# Minibinder variants against a polymer-forming cytoskeletal protein from Comamonas

Target sequence: MSTFEIDFQEQNIRARVPAGSELTGSIAYSTGLLLEGKVSGNLQLNGSLVLLQSGHLDGMVEIHGDAYVLGQMSVEKALIHGVLHIGTGAAVSGFVQARDFQLHAGADVSASLNRLT

Starting binder sequence: SRVFWTLLIVDPEEARRLLEENPYAVAQTFEGPDGDKLAAVLIPDEEEEEEEEVYVSGDVIIKKGGKTIPANLNLRAPRLN

The predicted pose of the binder on its target:
Amino acid sequence: MSTFEIDFQEQNIRARVPAGSELTGSIAYSTGLLLEGKVSGNLQLNGSLVLLQSGHLDGMVEIHGDAYVLGQMSVEKALIHGVLHIGTGAAVSGFVQARDFQLHAGADVSASLNRLT
Amino acid sequence: SRVFWTLLIVDPEEARRLLEENPYAVAQTFEGPDGDKLAAVLIPDEEEEEEEEVYVSGDVIIKKGGKTIPANLNLRAPRLN
């Protein structure tokens, strides 16, 4: 199991969606998000994302920060202005743009990964 | 220490209890077309000073316990002194 050493304050992660919660549609947070539940549709964060192993994120995503993915991310398009970290056991699919990528051994990546210019 | 503002989807009776137990929690209650009700509660994990306001907004479908309800979220965390 991958672990990330994440400074939540530095990453502006101040909100949480717990496991068992499902939100479908368009949602925006003024900060980053610790996502243990499910969000489908459009997500915008003014901070970094931590998608834990129980978490599911589908649809269109814009993250003004880094993303740390241990769960399932299935996007039509994701725009990550920082670095996308994909951990062991994580699944990432779809079209992803980020400033840079760090893939850990055992990540399940079927996504198109495109570095921002 | 960190402060997380957790967004909970709960029944209205549980939301009332959470608001009674947590003086900084904020909530919105929504009713679906079938008369089912759910609440979104924004609640802090710990009490600490906070400089940046946490705000969550959007048009979503929220689900709990077989209920599926459209919700227009607009929740602002109060400043913790």
């Amino acid at each position: 199991m991958s672990t990330f050493e994440i400074d939540f304050q530095e990453q502006n992660i101040r909100a949480r969606v717990p496991a068992g919660s499902e939100l479908t549609g368009s949602i925006a947070y003024s900060t980053g998000l610790l996502l243990e539940g499910k969000v489908s549709g459009n997500l915008q964060l003014n901070g970094s994302l931590v998608l834990l192993q129980s978490g599911h994120l589908d649809g269109m995503v814009e993250i003004h920060g880094d993303a740390y993915v241990l769960g399932q991310m299935s996007v039509e398009k994701a725009l990550i202005h920082g670095v996308l970290h994909i951990g062991t056991g994580a699944a990432v699919s779809g079209f992803v743009q980020a400033r840079d990528f760090q893939l850990h051994a055992g990540a399940d990546v079927s996504a198109s990964l495109n570095r921002l210019t | 220490s960190r402060v997380f503002w957790t967004l909970l989807i709960v029944d209205p009776e549980e939301a009332r209890r959470l608001l009674e137990e947590n003086p900084y929690a904020v909530a919105q209650t929504f009713e679906g077309p079938d008369g089912d009700k759910l609440a979104a509660v924004l609640i802090p994990d710990e009490e600490e000073e906070e400089e940046e306001e946490v705000y969550v907004s959007g048009d979503v479908i929220i689900k709990k316990g077989g209920k599926t309800i459209p919700a227009n979220l607009n929740l602002r965390a109060p400043r913790l002194n």

All structures and binding outcomes described here were predicted by computation, and none was measured.

## The N-terminal loop and the strand edge

The first variant changed binder valine 3 to serine and serine 57 to threonine, and it was computed to be favorable relative to the starting design. Position 3, in the N-terminal loop, only grazed target Arg14 with either side chain. Position 57, in the binder's fourth strand, kept its backbone hydrogen bonding with target Ala28. Threonine's branched side chain generally suits β-strands and may have steadied this pairing, but the contacts revealed no cause and neither mutation was tested alone. The variant became the template, the best design so far, on which subsequent mutations were made.

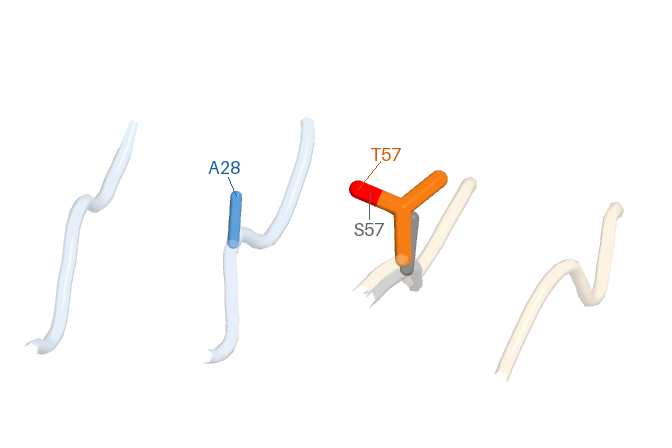
Binder serine 57 to threonine beside target Ala28, with the old side chain in gray, the new one in orange and the target in blue. Dashes in these pictures mark polar contacts in a single prediction; the text goes by what most predictions agree on, which may be fewer bonds.

Mutating arginine 2 to proline together with alanine 40 to valine was also computed to be favorable. Arg2 had made no lasting contact with the target, whereas Pro2 rested against target Phe8, in a helix. Position 40, in the third strand, stayed out of the interface, and binder Glu52 lost its contact with target Thr31. A proline ring offers a nonpolar surface to an aromatic partner and stiffens a loop, although the gain could also have come from Val40 supporting the fold. Both mutations entered the template.

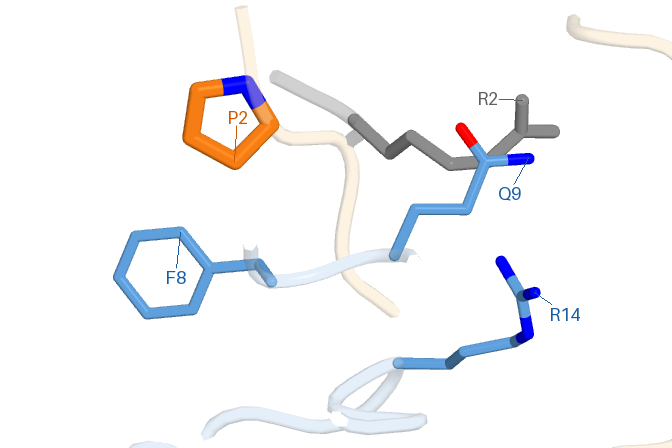
Binder arginine 2 to proline, with target Phe8, Gln9 and Arg14.

The single mutation of tyrosine 55 to aspartate was computed to be unfavorable. This fourth-strand position retained its backbone-mediated hydrogen bonds with target Ser30, and Asp55 additionally lay against that residue. However, the neighboring binder Glu53 lost its own hydrogen bond to Ser30. Aspartate is a poor strand former and added charge beside a run of glutamates, so it may have loosened this end of the pairing. The template kept Tyr55.

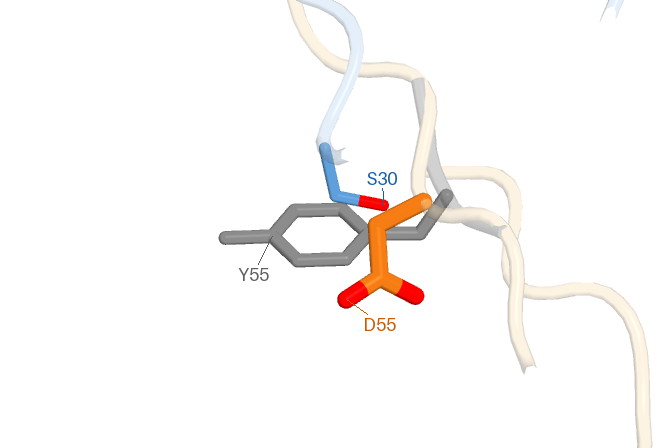
Binder tyrosine 55 to aspartate, next to target Ser30.

A variant with proline 2 to lysine and aspartate 59 to serine was likewise computed to be unfavorable and was set aside. Lys2 still touched target Phe8, and Ser59 preserved the fourth strand's backbone pairing with target Ser26. Binder Leu7 even gained a hydrogen bond to target Ser21, which binder Ile9 now also contacted. The contacts therefore did not explain the decline, and it could not be assigned to either mutation.

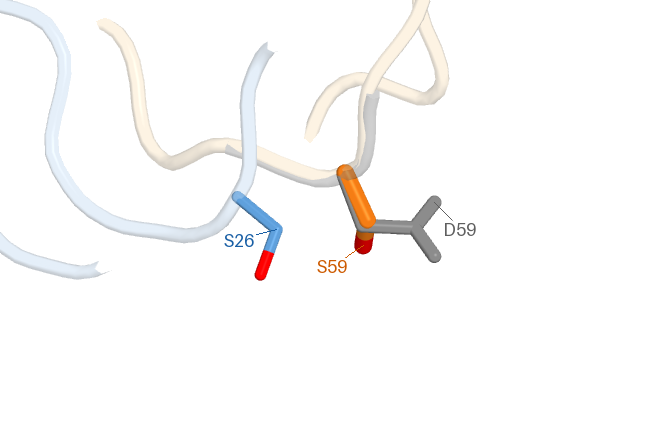
Binder aspartate 59 to serine, next to target Ser26.

## The first strand and its surroundings

Changing leucine 7 to threonine along with glycine 58 to serine was computed to be strongly unfavorable. In the template, first-strand Leu7 paired through its backbone with target Arg16 and set its side chain against target Leu23, while fourth-strand Gly58 lay just within reach of target Ser26 and Ile27. The variant could not be placed reliably on the target, so its contacts could not be read. A shorter, more polar residue at 7 may have weakened hydrophobic packing, and a side chain at 58 may have caused crowding. Neither mutation was retained.

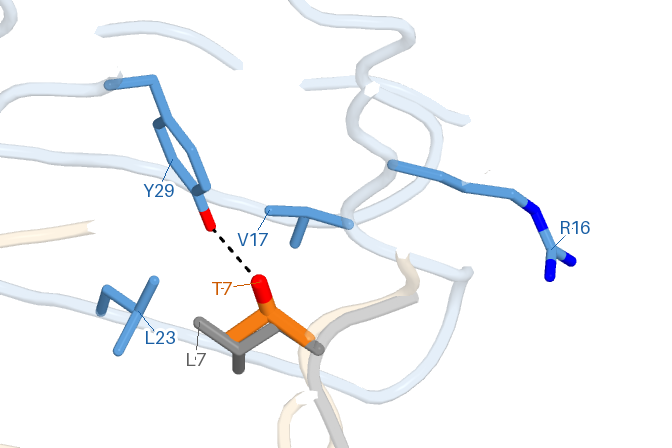
Binder leucine 7 to threonine, with target Arg16, Val17, Leu23 and Tyr29.

The combination of glycine 32 to aspartate and lysine 64 to histidine was computed to be approximately neutral. These positions, in the second and fourth strands respectively, did not consistently touch the target before or after mutation. That was compatible with their tolerating new side chains and charges, and the template remained as it was.

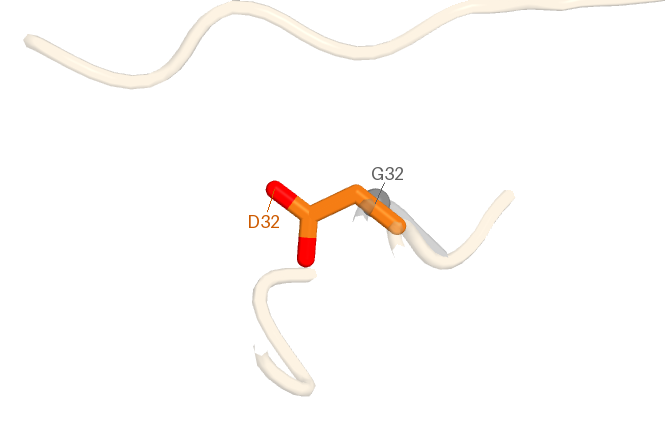
Binder glycine 32 to aspartate, with no target residue near enough to be shown.

For leucine 7 to arginine with glutamate 53 to aspartate, the computed effect was strongly unfavorable. Arg7 kept neither the backbone pairing with target Arg16 nor the contact with target Leu23, and the shorter Asp53 merely brushed target Ser30 where Glu53 had formed a hydrogen bond. Binder Trp5 and Thr6 also lost their hydrogen bonds to Arg16, and binder Phe4 left target Ile13.

New contacts formed between binder Trp5 and target Arg14, binder Lys63 and target Glu22, and binder Lys64 and target Ser21, but they did not compensate. A long, charged side chain at a nonpolar site plausibly pried the first strand away, although Asp53 may have contributed. The variant was discarded.

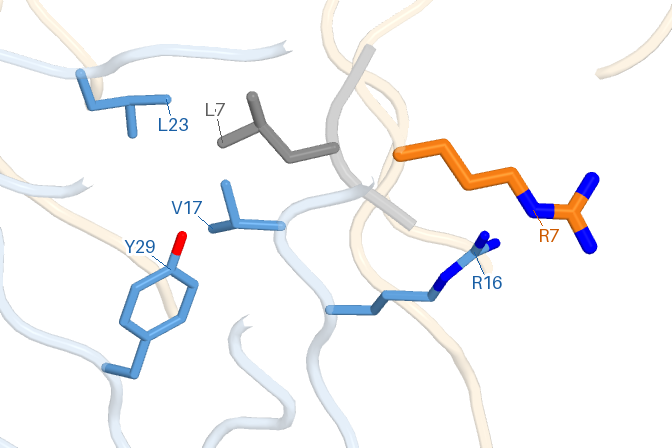
Binder leucine 7 to arginine, with target Arg16, Val17, Leu23 and Tyr29.

Shortening two adjacent first-strand residues, threonine 6 to serine and leucine 7 to alanine, was computed to be highly unfavorable as well. Thr6 had hydrogen-bonded to target Arg16 and leaned on target Pro18, whereas Ser6 only skimmed target Arg14, Ala15 and Arg16. Ala7 lost the backbone pairing and the contact with target Leu23, retaining only faint contact with target Arg16 and Tyr29. Binder Phe4 separated from target Ala15, while binder Lys63 gained backbone pairing with target Glu22. The result suggested that side-chain bulk helped hold this strand in place for its backbone hydrogen bonds. The template kept Thr6 and Leu7.

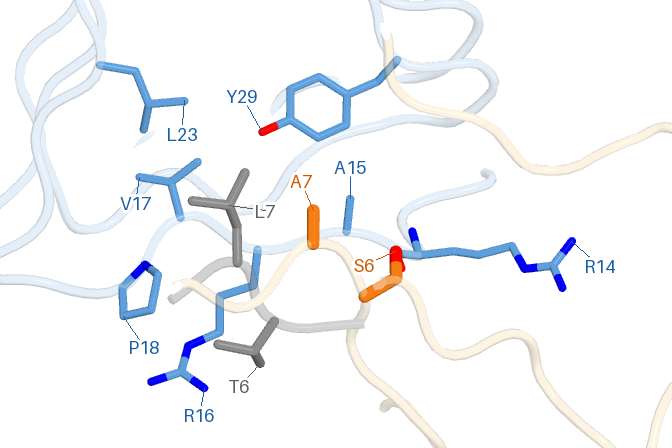
Binder threonine 6 to serine and leucine 7 to alanine, with target residues including Arg16, Pro18, Leu23 and Tyr29.

Tryptophan 5 to phenylalanine, made alone, was computed to be strongly unfavorable and was not adopted. Both aromatic residues formed the same first-strand backbone hydrogen bonds with target Arg14 and Arg16, so the contacts left this large effect unexplained. The bigger indole ring may have supported the binder's own structure in a way that a phenyl ring could not.

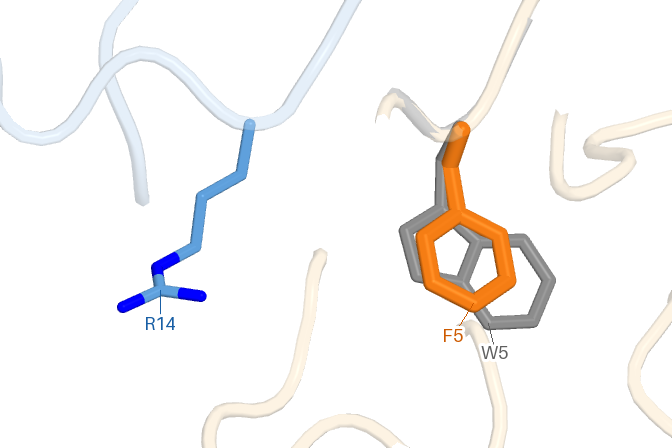
Binder tryptophan 5 to phenylalanine, beside target Arg14.

## The acidic loop and the fourth strand

A variant carrying valine 54 to threonine and valine 56 to threonine was computed to be markedly unfavorable. Val54 had lain against target Arg14, but Thr54 contacted target Thr31 instead. Thr56 remained against target Ile27 and Tyr29, as Val56 had been, and binder Glu53 lost its hydrogen bond to target Ser30. Threonine has nearly the shape of valine but replaces a methyl group with a hydroxyl, which is costly to bury without a partner. Added polarity on this face of the fourth strand was thus a likely cause, and both valines stayed in the template.

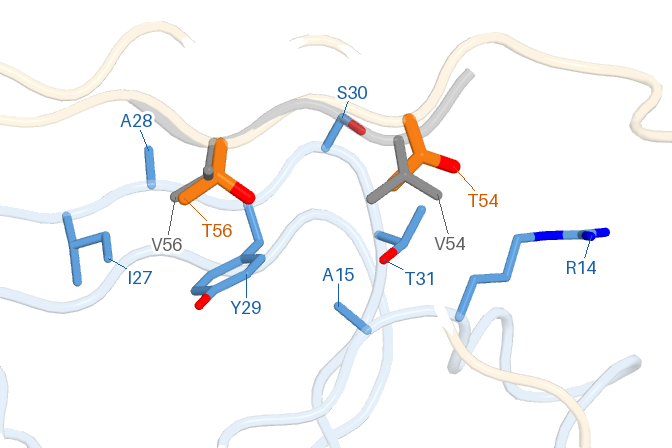
Binder valine 54 to threonine and valine 56 to threonine, with target residues including Arg14, Ile27, Tyr29 and Thr31.

Replacing glutamate 51 with methionine was computed to be favorable. Neither residue made persistent contact with the target from this position in the glutamate-rich loop. Around it, binder Glu52 came to rest on target Arg14, and binder Glu53 gave up its hydrogen bond to target Ser30, showing that this bond could be spared. The benefit was presumably indirect, perhaps because removing one negative charge let the loop settle differently. Met51 was carried into the template.

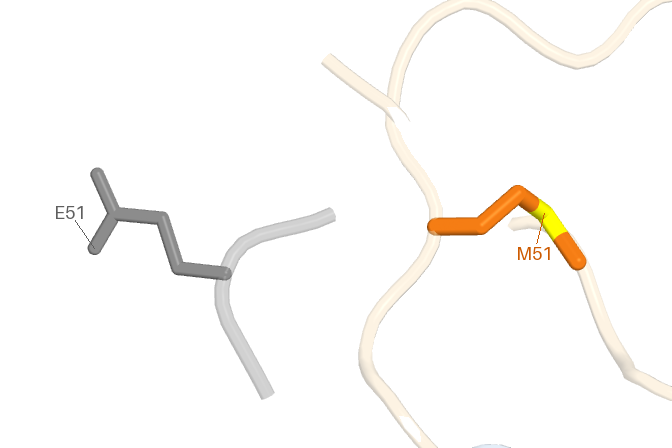
Binder glutamate 51 to methionine, with the old binder superposed on the new pose and no target residue close enough to be drawn.

On this template, valine 54 to histidine was computed to be strongly unfavorable. Val54 contacted both target Arg14 and Tyr29, whereas His54 retained only Tyr29. A new contact between binder Ile9 and target Ser21 did not offset the loss. Because this mutation was made alone, it showed that position 54 was sensitive in its own right, probably because a compact nonpolar group fitted between those target residues better than a polar ring. Val54 was kept.

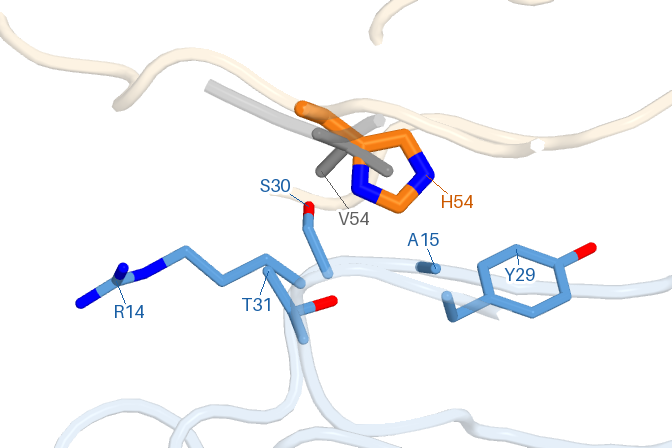
Binder valine 54 to histidine, with target residues including Arg14 and Tyr29.

Pairing tryptophan 5 to phenylalanine with valine 60 to threonine was computed to be very unfavorable, and the template was unchanged. Phe5 again preserved the backbone bonds to target Arg14 and Arg16. In the fourth strand, Val60 had covered target Leu23, Thr24 and Gly25, but Thr60 contacted target Ile27 instead, and binder Val56 lost its contact with Ile27. A hydroxyl may have been poorly suited to the surface around Leu23. However, Phe5 alone had already caused a large decline, so the cost of Thr60 remained uncertain.

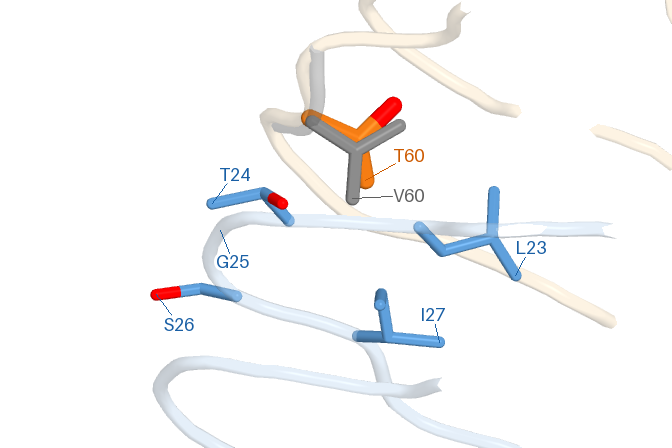
Binder valine 60 to threonine, with target Leu23, Thr24, Gly25, Ser26 and Ile27.

## Side chains facing Leu23, Ile27 and Tyr29

The mutations leucine 7 to isoleucine and valine 56 to lysine were together computed to be strongly unfavorable. The template had set Leu7 against target Leu23, with backbone pairing to target Arg16, and Val56 against target Ile27 and Tyr29. For the variant, no dependable binding arrangement emerged. Lysine would have brought a charge onto a hydrophobic patch, and isoleucine branches closer to the backbone than leucine, so either could have disturbed the fit. Both were dropped.

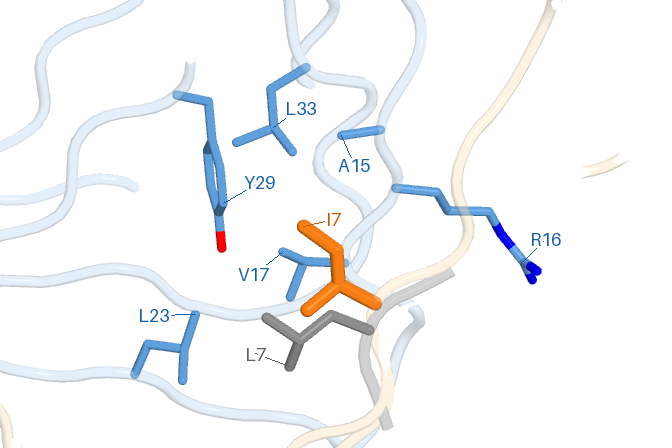
Binder leucine 7 to isoleucine, with target residues including Arg16, Val17, Leu23 and Tyr29.

Proline 2 to leucine with valine 56 to leucine was computed to be essentially neutral. Leu2 maintained the contact with target Phe8, and Leu56 maintained those with target Ile27 and Tyr29. Binder Thr6 lost its hydrogen bond to target Arg16 and binder Leu7 its contact with target Leu23, without an evident net cost. Unlike the variants containing Thr56 or Lys56, this one kept position 56 nonpolar, suggesting that hydrophobic character mattered more there than exact size. It did not replace the template.

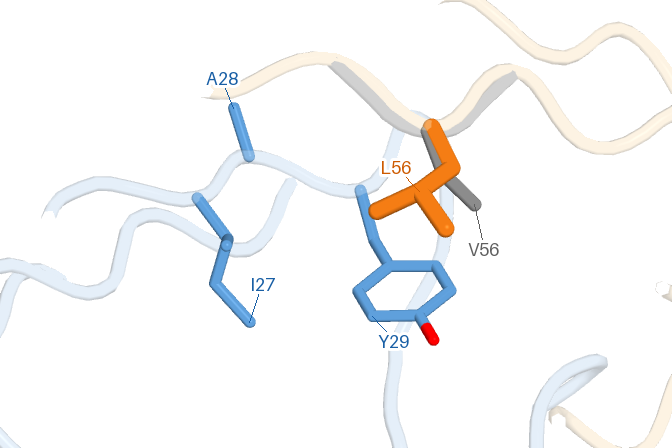
Binder valine 56 to leucine, with target Ile27, Ala28 and Tyr29.

Changing glutamate 52 to histidine and valine 54 to tyrosine was computed to be strongly unfavorable. His52 kept the loop's contact with target Arg14 and added a hydrogen bond to it, but Tyr54 left target Arg14 and Tyr29 for target Thr31. Binder Phe4 lost target Ala15, while binder Ile9 reached target Ser21. Every replacement of Val54 had now lost the Arg14 contact, which pointed to Tyr54 as the likelier cause, although His52 was not tested separately. The variant was not retained.

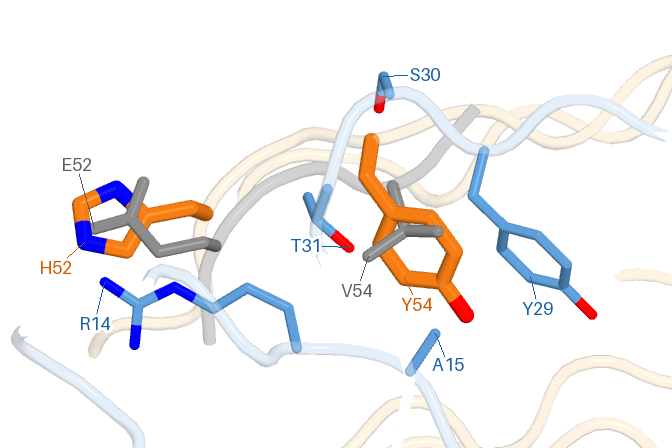
Binder glutamate 52 to histidine and valine 54 to tyrosine, with target residues including Arg14, Tyr29 and Thr31.

The single mutation of glycine 58 to tyrosine was computed to be severely unfavorable and was not kept. Gly58 had made only slight contact with target Ser26 and Ile27, yet with Tyr58 the binder had no reliably predicted position on the target, as had happened with the variant containing Ser58. The site may have lacked room for a side chain, or the strand may have needed a backbone shape that glycine adopts most easily.

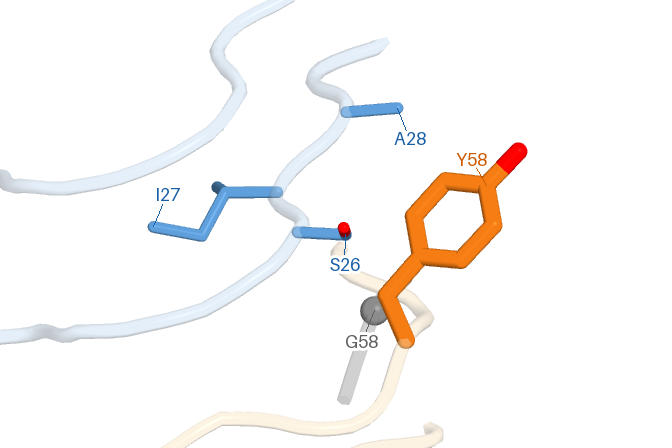
Binder glycine 58 to tyrosine, with target Ser26, Ile27 and Ala28.

## The complete interface

The best design overall was the template obtained with glutamate 51 to methionine, which also carried arginine 2 to proline, valine 3 to serine, alanine 40 to valine and serine 57 to threonine. It was computed to be far more favorable than the starting design, and its interface was predicted with confidence.

Final binder sequence: SPSFWTLLIVDPEEARRLLEENPYAVAQTFEGPDGDKLAVVLIPDEEEEEMEEVYVTGDVIIKKGGKTIPANLNLRAPRLN

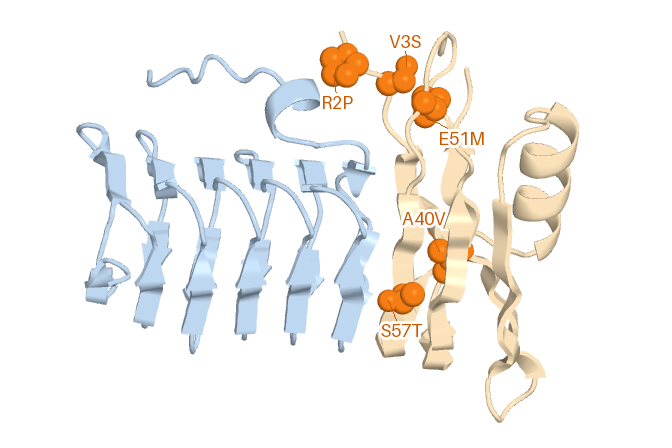
The whole final complex, with the target in pale blue, the binder in pale orange and side chains that differ from the starting design as orange spheres.

The predictions favored a binder that paired backbones with two stretches of the target. Binder Trp5 and Leu7 paired with target Arg14 and Arg16, while binder Tyr55, Thr57, Asp59 and Ile61 paired with target Ser30, Ala28, Ser26 and Thr24. Nonpolar side chains completed the interface: binder Pro2 and Phe4 at target Phe8, Leu7 and Val60 at target Leu23, Val54 at target Arg14 and Tyr29, Val56 at target Ile27 and Tyr29, and Leu73 at target Ile27.

Single mutations gave the clearest support for tryptophan at binder position 5, compact valine at 54, tyrosine over aspartate at 55, glycine at 58 and methionine over glutamate at 51. Paired mutations suggested keeping threonine at 6, leucine at 7, valine or leucine at 56 and, less certainly, valine at 60. The predictions argued against polar or charged groups on the hydrophobic face, trimmed side chains in the first strand, and bulky rings at 54 or 58. The computed gains came from mutations in loops or at supporting positions, all of which left both backbone pairings and the main hydrophobic side chains in place.